How can a single loop grip a surface that mixes exposed backbone, charges of both signs and a little hydrophobic area? That is the problem this site poses on a bacterial DUF4878 domain-containing protein, and the binder facing it is a nanobody.

Target sequence: MRIDQRALIIIAITLMPFGCSSKKEIKESPAKPVAREFLQAVSQSDIDAAWNMVNPAQKKMLTIERFKAACKRLLKKVNLDQPTVQIKACTDKDGRAIAHAALVKGSKRFRIDIELWYQNENWVVHLGRDFF

Starting nanobody: QVKLQQSGGGLVQPGGSLRLSCAASESSSGAQKRGWYRQAPGNQRELVATISKGGSTNYADSVKGRFTISRDNAKNTVYLQMNNLEPGDTAVYYCNLEIRISRYQADEYWGQGTQVTVSS

In silico complex, binder last:
Amino acid sequence: MRIDQRALIIIAITLMPFGCSSKKEIKESPAKPVAREFLQAVSQSDIDAAWNMVNPAQKKMLTIERFKAACKRLLKKVNLDQPTVQIKACTDKDGRAIAHAALVKGSKRFRIDIELWYQNENWVVHLGRDFF
Amino acid sequence: QVKLQQSGGGLVQPGGSLRLSCAASESSSGAQKRGWYRQAPGNQRELVATISKGGSTNYADSVKGRFTISRDNAKNTVYLQMNNLEPGDTAVYYCNLEIRISRYQADEYWGQGTQVTVSS
Repeated sequence: MRIDQRALIIIAITLMPFGCSSKKEIKESPAKPVAREFLQAVSQSDIDAAWNMVNPAQKKMLTIERFKAACKRLLKKVNLDQPTVQIKACTDKDGRAIAHAALVKGSKRFRIDIELWYQNENWVVHLGRDFF
Repeated sequence: QVKLQQSGGGLVQPGGSLRLSCAASESSSGAQKRGWYRQAPGNQRELVATISKGGSTNYADSVKGRFTISRDNAKNTVYLQMNNLEPGDTAVYYCNLEIRISRYQADEYWGQGTQVTVSS
């Protein structure tokens, strides 16, 4: 009789790591890596990569050239050479998220909140007035 | 742009006093908040005290009544007077300057830190 295979199936099911994502606490939004990638692209002046992450609905009124100009103004405000991107927190509710980010170099920080929307099964960056 | 120069700190016995200073290299016309934070080994940086440009103060519960934040706007300097120090106050102390740009954007500057050690 092959009882061991039935026990192996049960053991394998019970040994699956249900706790790998059950760390105490705050559930990190899937929007977080999108916010990080967006700010990394902007900080590196990779305008095409950053533009591709922008909410398509905003592109009806926003051109890539206006977007590029806004990125340049932001980077001038930031005034950091090759900063690193940090996301301190990013939570979502009802298809909207806020990423609390910073661009960091040494003892200087530029704090910036990035809004993201869930659109067409993807998280996209929603540009607010402060970006402009 | 703005550089923060910290001074003060050191070794002191329990019950002693220290005064920390943090001078900013320039003033700003924007909304401006100054603060002191501290970080003990193995801990995250925590708020100690803040002071607005208008003089409104806020303190962590652990330091209320013992610490006083003040500012001298003419010298672009913020102070932390620390009285009745306890071993639990041992940390690296950082000054901070925040310039609010908008609802979602702020420029933020930090001093390099000053060690405060409270030990018998």

Numbering runs sequentially along each chain, without an antibody scheme. All structures here, and all verdicts on binding, are computed rather than measured.

The target presents a strand from Lys108 to Asp113, with Lys77 and Asp130 on nearby helices. The binder's CDR3 loop, where every replacement lies, pairs with this strand backbone to backbone. Each round modifies the incumbent, the best design so far.

Might the Tyr104Pro + Ala106Ile variant be expected to bind more poorly? Yes, far more poorly. Binder Tyr104 and Ala106 make backbone hydrogen bonds with target Asp113 and Arg111, respectively, whereas the variant cannot be placed reliably. Proline lacks an amide hydrogen and may disrupt that pairing.

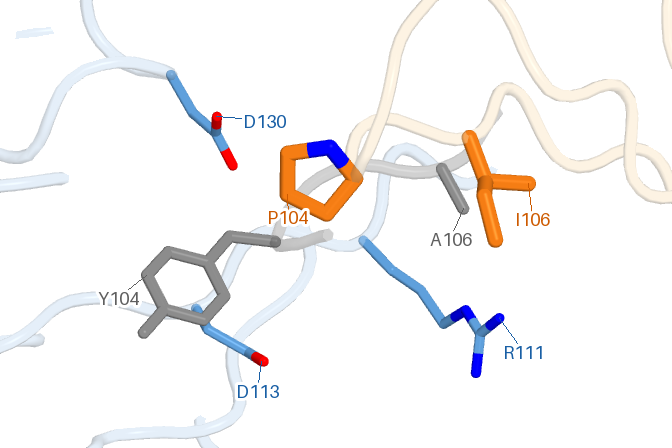
Tyr104Pro + Ala106Ile overlaid on the incumbent's pose, with old side chains gray, new ones orange, and target Arg111, Asp113 and Asp130 blue. Throughout, dashed lines are the polar contacts of just the one model drawn; the discussion ignores those that don't recur across predictions.

How would binding shift if the binder took on Ser102Thr + Tyr104Phe? It would likely weaken greatly. Binder Ser102 hydrogen-bonds to target Asp130, and Tyr104 rests against Asp113 and Asp130. Adding a methyl and removing a hydroxyl seem mild, and with no dependable pose, the contacts leave the loss unexplained.

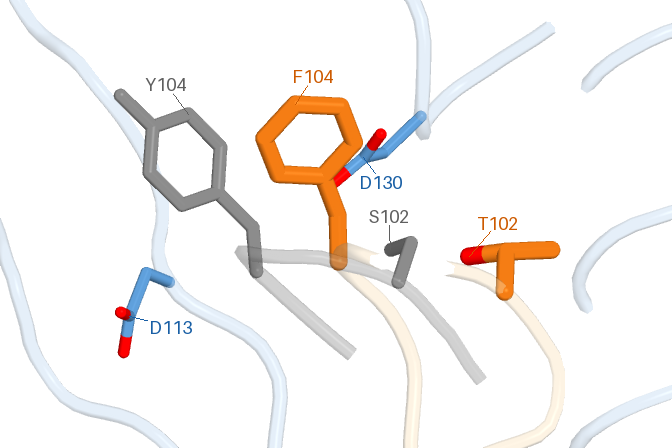
Ser102Thr + Tyr104Phe overlaid on the incumbent's pose, by target Asp113 and Asp130.

Does Glu98Gln + Ile101Met enhance predicted binding? No, it reduces it sharply. Binder Glu98 forms a salt bridge with target Arg111, and Ile101 leans on target Phe110. Glutamine removes the charge and methionine adds flexibility, but the uncertain structure implicates neither in particular.

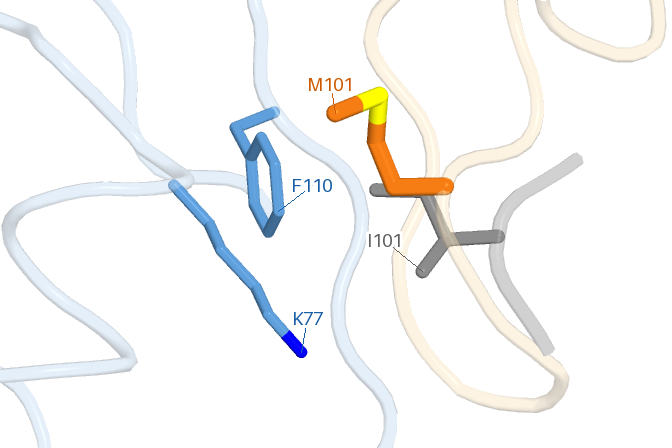
Ile101Met with target Lys77 and Phe110.

Might Tyr104Pro + Ala106Arg be expected to bind more poorly? Yes, by a wide margin, and without a settled pose. Proline again may disturb the backbone pairing with target Asp113, while arginine brings a positive charge to the binder position that pairs with target Arg111.

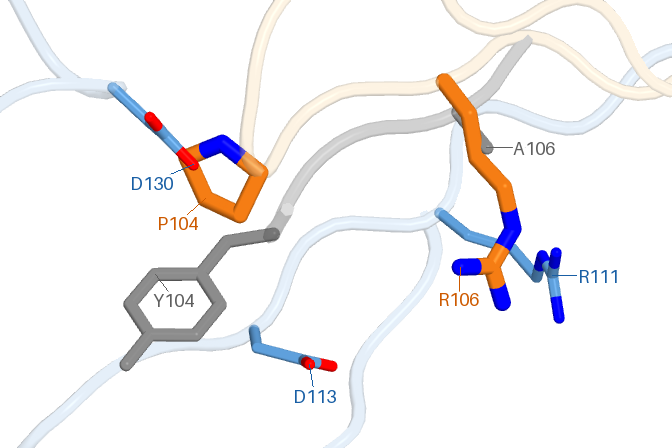
Tyr104Pro + Ala106Arg overlaid on the incumbent's pose, by target Arg111, Asp113 and Asp130.

How would binding respond to Ser102Arg + Glu108Gln? It would probably become much weaker. Binder Glu108 forms salt bridges with target Arg109 and Arg111, which neutral glutamine cannot do. Arginine may also be too long to replace serine against target Asp130, though no trustworthy pose emerges to test either idea.

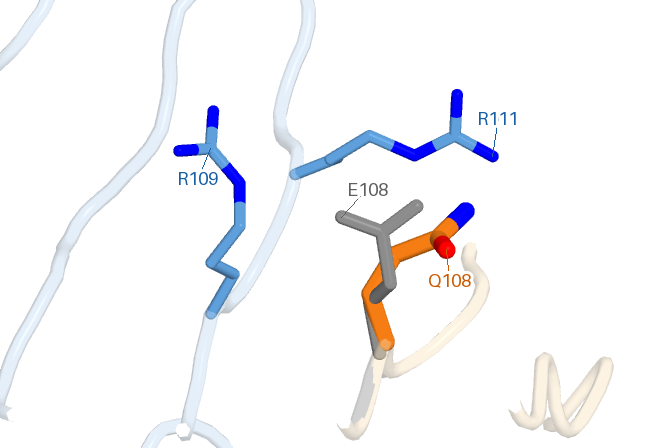
Glu108Gln overlaid on the incumbent's pose, by target Arg109 and Arg111.

Does Ile101Tyr + Gln105Tyr improve modelled binding? No, it lowers it greatly. Binder Gln105 lies against target Phe110, Ile112 and Asp130, hydrogen-bonding to Lys77 and the Asp130 backbone. Ile101 also touches Phe110, so two new rings may crowd this patch; their placement is unresolved.

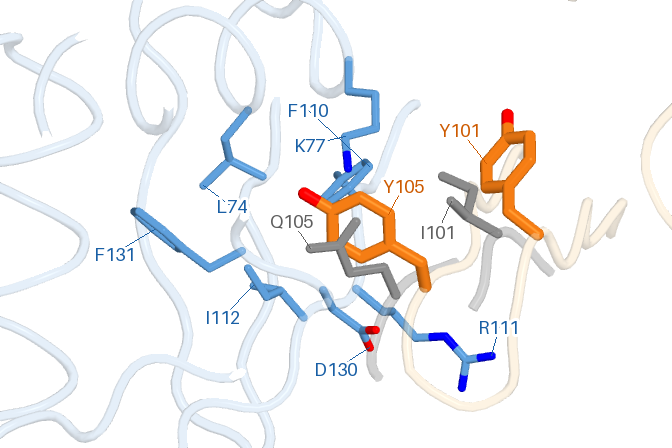
Ile101Tyr + Gln105Tyr overlaid on the incumbent's pose, with target residues including Lys77, Phe110, Ile112 and Asp130.

Might Ser102Phe + Tyr109Leu be expected to weaken binding? Yes, severely. Phenylalanine cannot reproduce the serine's hydrogen bond to target Asp130, and leucine removes the ring lying against target Lys108. Either could explain why the model finds no convincing arrangement.

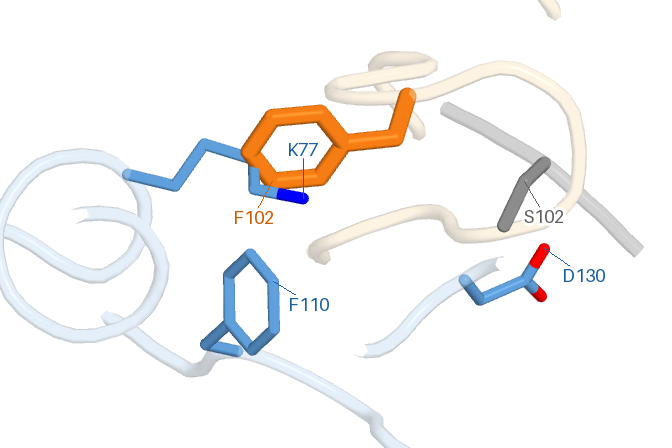
Ser102Phe overlaid on the incumbent's pose, by target Lys77, Phe110 and Asp130.

How would binding shift with Tyr104Phe + Tyr109Gly? It would likely fall steeply, and the pose becomes uncertain. Phenylalanine keeps a ring for target Asp113 and Asp130, but glycine leaves no side chain to meet target Lys108 and may loosen the loop.

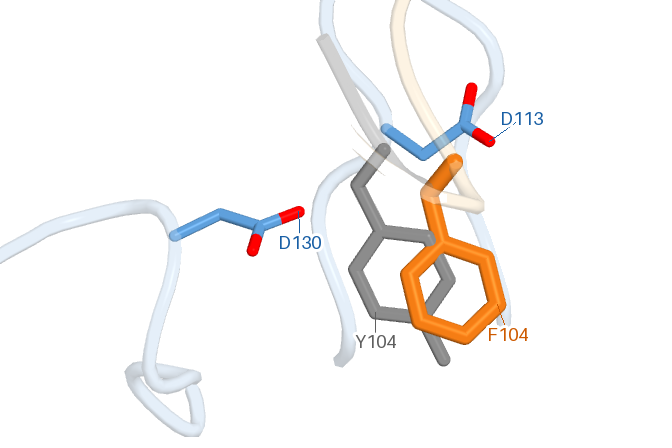
Tyr104Phe overlaid on the incumbent's pose, by target Asp113 and Asp130.

Does Ile101Pro + Tyr109Arg enhance predicted binding? No, it reduces it drastically, leaving no reliable structure. Proline constrains the loop where isoleucine meets target Phe110, and arginine puts a like charge where tyrosine meets target Lys108. Both are plausible liabilities.

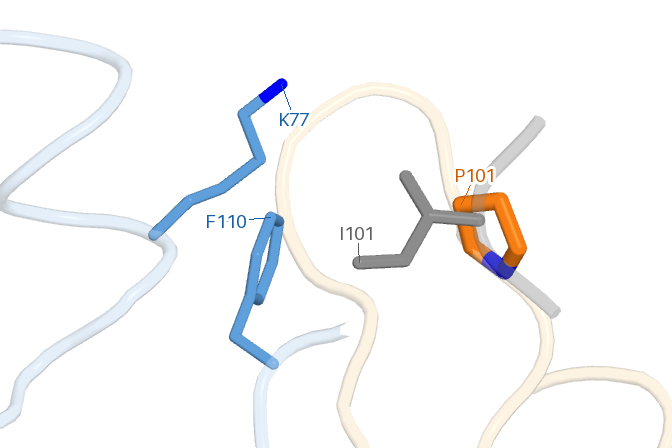
Ile101Pro overlaid on the incumbent's pose, by target Lys77 and Phe110.

Might Ile101Leu + Tyr104Ser be expected to bind more poorly? No; it should bind better, and it becomes the incumbent. Leucine preserves the contact with target Phe110. Serine gives up the tyrosine's packing against target Asp113 and Asp130, but keeps the backbone hydrogen bonds to both and adds a side-chain bond to Asp130. A short hydroxyl seems to suit that carboxylate, although leucine may share the credit.

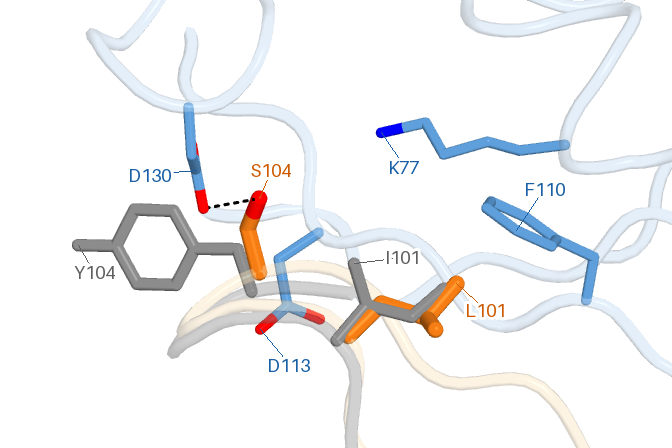
Ile101Leu + Tyr104Ser with target Lys77, Phe110, Asp113 and Asp130.

How would binding change if this binder took on Ser104Arg + Gln105Ile? It would probably weaken greatly, with no credible pose. Arginine displaces the hydroxyl bonded to target Asp130, and isoleucine cannot make glutamine's hydrogen bonds to target Lys77 and the Asp130 backbone. A complementary charge at 104 apparently does not rescue the pair.

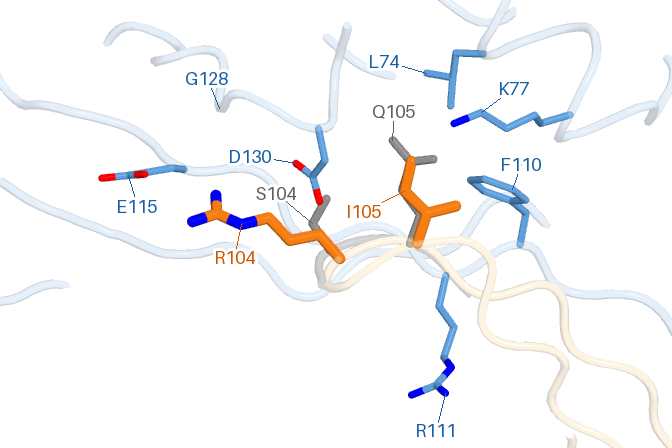
Ser104Arg + Gln105Ile overlaid on the incumbent's pose, with target residues including Lys77, Phe110 and Asp130.

Does Ala106Trp + Glu108Val strengthen modelled binding? No, it reduces it greatly, and the complex is poorly defined. Tryptophan adds bulk where alanine pairs with the target Arg111 backbone. Valine forfeits the salt bridge that binder Glu108 makes with target Arg109 in this incumbent, echoing the earlier removal of that charge.

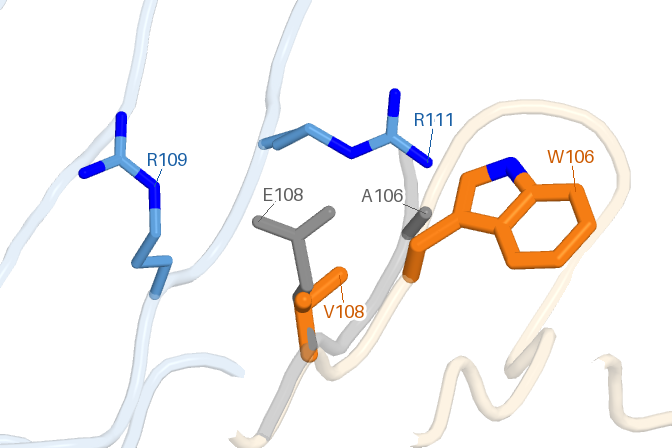
Ala106Trp + Glu108Val overlaid on the incumbent's pose, by target Arg109 and Arg111.

Might Ser102Asp + Ser104Thr be expected to bind more poorly? Yes, much more poorly. Both binder serines hydrogen-bond to target Asp130. Aspartate would probably repel it, and threonine's branch could misdirect the hydroxyl, but the variant's position is too uncertain to tell.

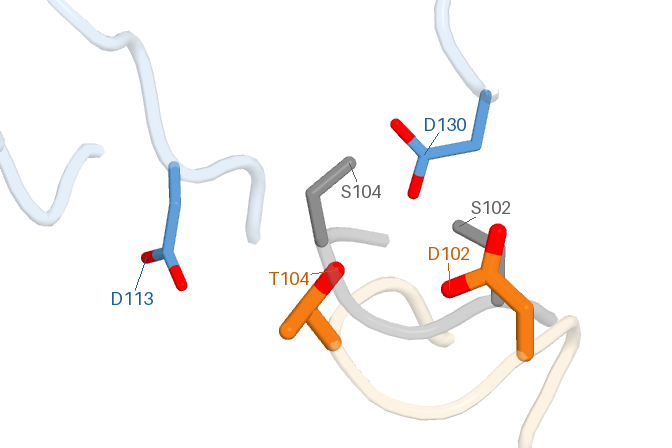
Ser102Asp + Ser104Thr overlaid on the incumbent's pose, by target Asp113 and Asp130.

How would binding shift with Asp107Asn + Tyr109Trp? It would probably strengthen, and both replacements are carried forward. Binder position 107 trades a salt bridge with target Lys108 for a hydrogen bond, and now nestles against Lys108 and Phe110. Tryptophan keeps tyrosine's contact with Lys108, offering a broader ring. The pose shifts, pressing binder Ser104 against target Asp130, so the gain may reflect a better overall fit.

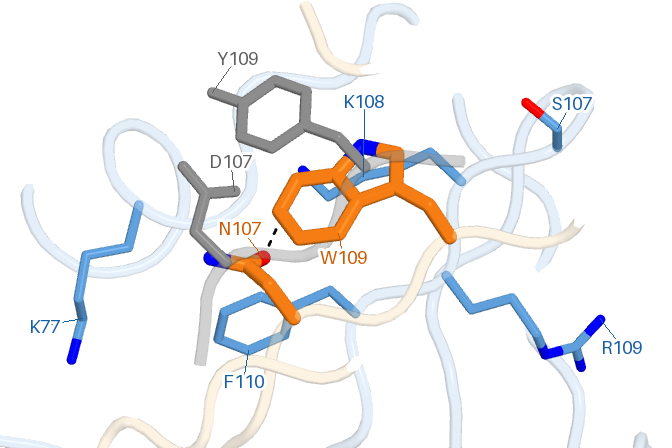
Asp107Asn + Tyr109Trp with target Lys77, Ser107, Lys108, Arg109 and Phe110.

Does Glu98Leu + Ala106Trp enhance predicted binding? Yes, and it replaces the incumbent. Leucine exchanges the salt bridge with target Arg111 for packing against it. Tryptophan retains the backbone bond to Arg111 and lies against Arg111 and Asp113; arginine's long chain and flat tip plausibly suit such neighbors.

The pose moves again. Binder Leu101 reaches target Lys77, and binder Arg100 no longer sits near the like-charged Arg111, while the packing that Ser104 and Asn107 gained in the previous round is lost at Asp130 and Phe110. Tryptophan at 106 is evidently tolerated here, which casts suspicion on Glu108Val in the earlier pairing, though the surrounding sequence also differs.

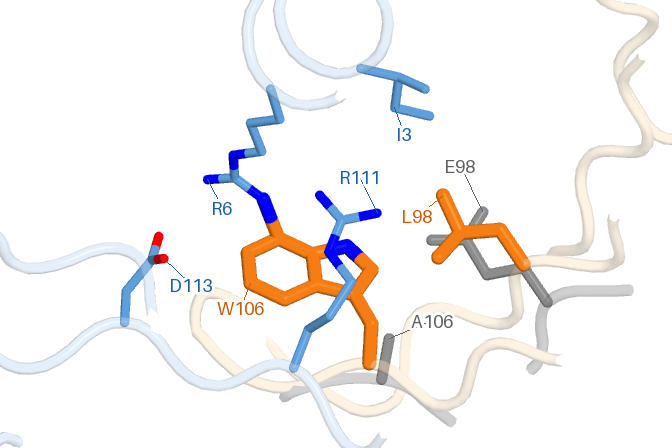
Glu98Leu + Ala106Trp with target Ile3, Arg6, Arg111 and Asp113.

The best design overall carries Glu98Leu + Ile101Leu + Tyr104Ser + Ala106Trp + Asp107Asn + Tyr109Trp. It is predicted to bind far better than the start, through a confidently modelled interface.

Final nanobody: QVKLQQSGGGLVQPGGSLRLSCAASESSSGAQKRGWYRQAPGNQRELVATISKGGSTNYADSVKGRFTISRDNAKNTVYLQMNNLEPGDTAVYYCNLLIRLSRSQWNEWWGQGTQVTVSS

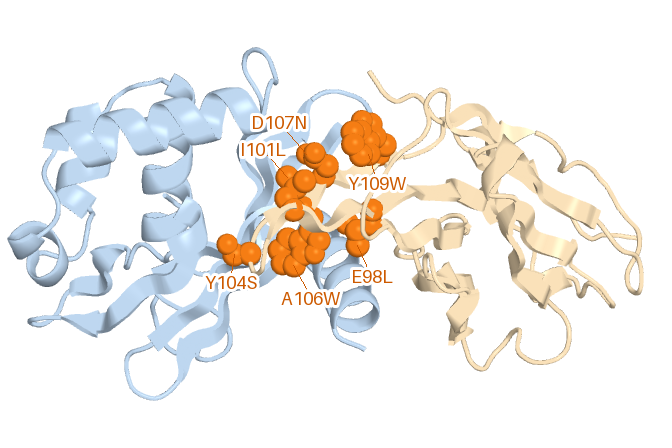
The whole final complex, with the target pale blue, the binder pale orange and side chains that differ from the start as orange spheres.

What, then, does this target want? The predictions favor backbone pairing from binder positions 104, 106, 108 and framework 110 to target Asp113, Arg111, Arg109 and Ser107. They favor serines at binder 102 and 104 for target Asp130, with glutamine at 105 linking Lys77 and the Asp130 backbone and leucine at 101 against Phe110. Target Arg111 is well served by leucine at 98, tryptophan at 106 and glutamate at 108, and target Lys108 by asparagine at 107 and tryptophan at 109.

The predictions discourage proline at binder 101 or 104, replacing Ser102 or Gln105, neutralizing Glu108, and losing the ring at 109. Because replacements always come in pairs, these preferences are inferences from combinations, with no position tested alone.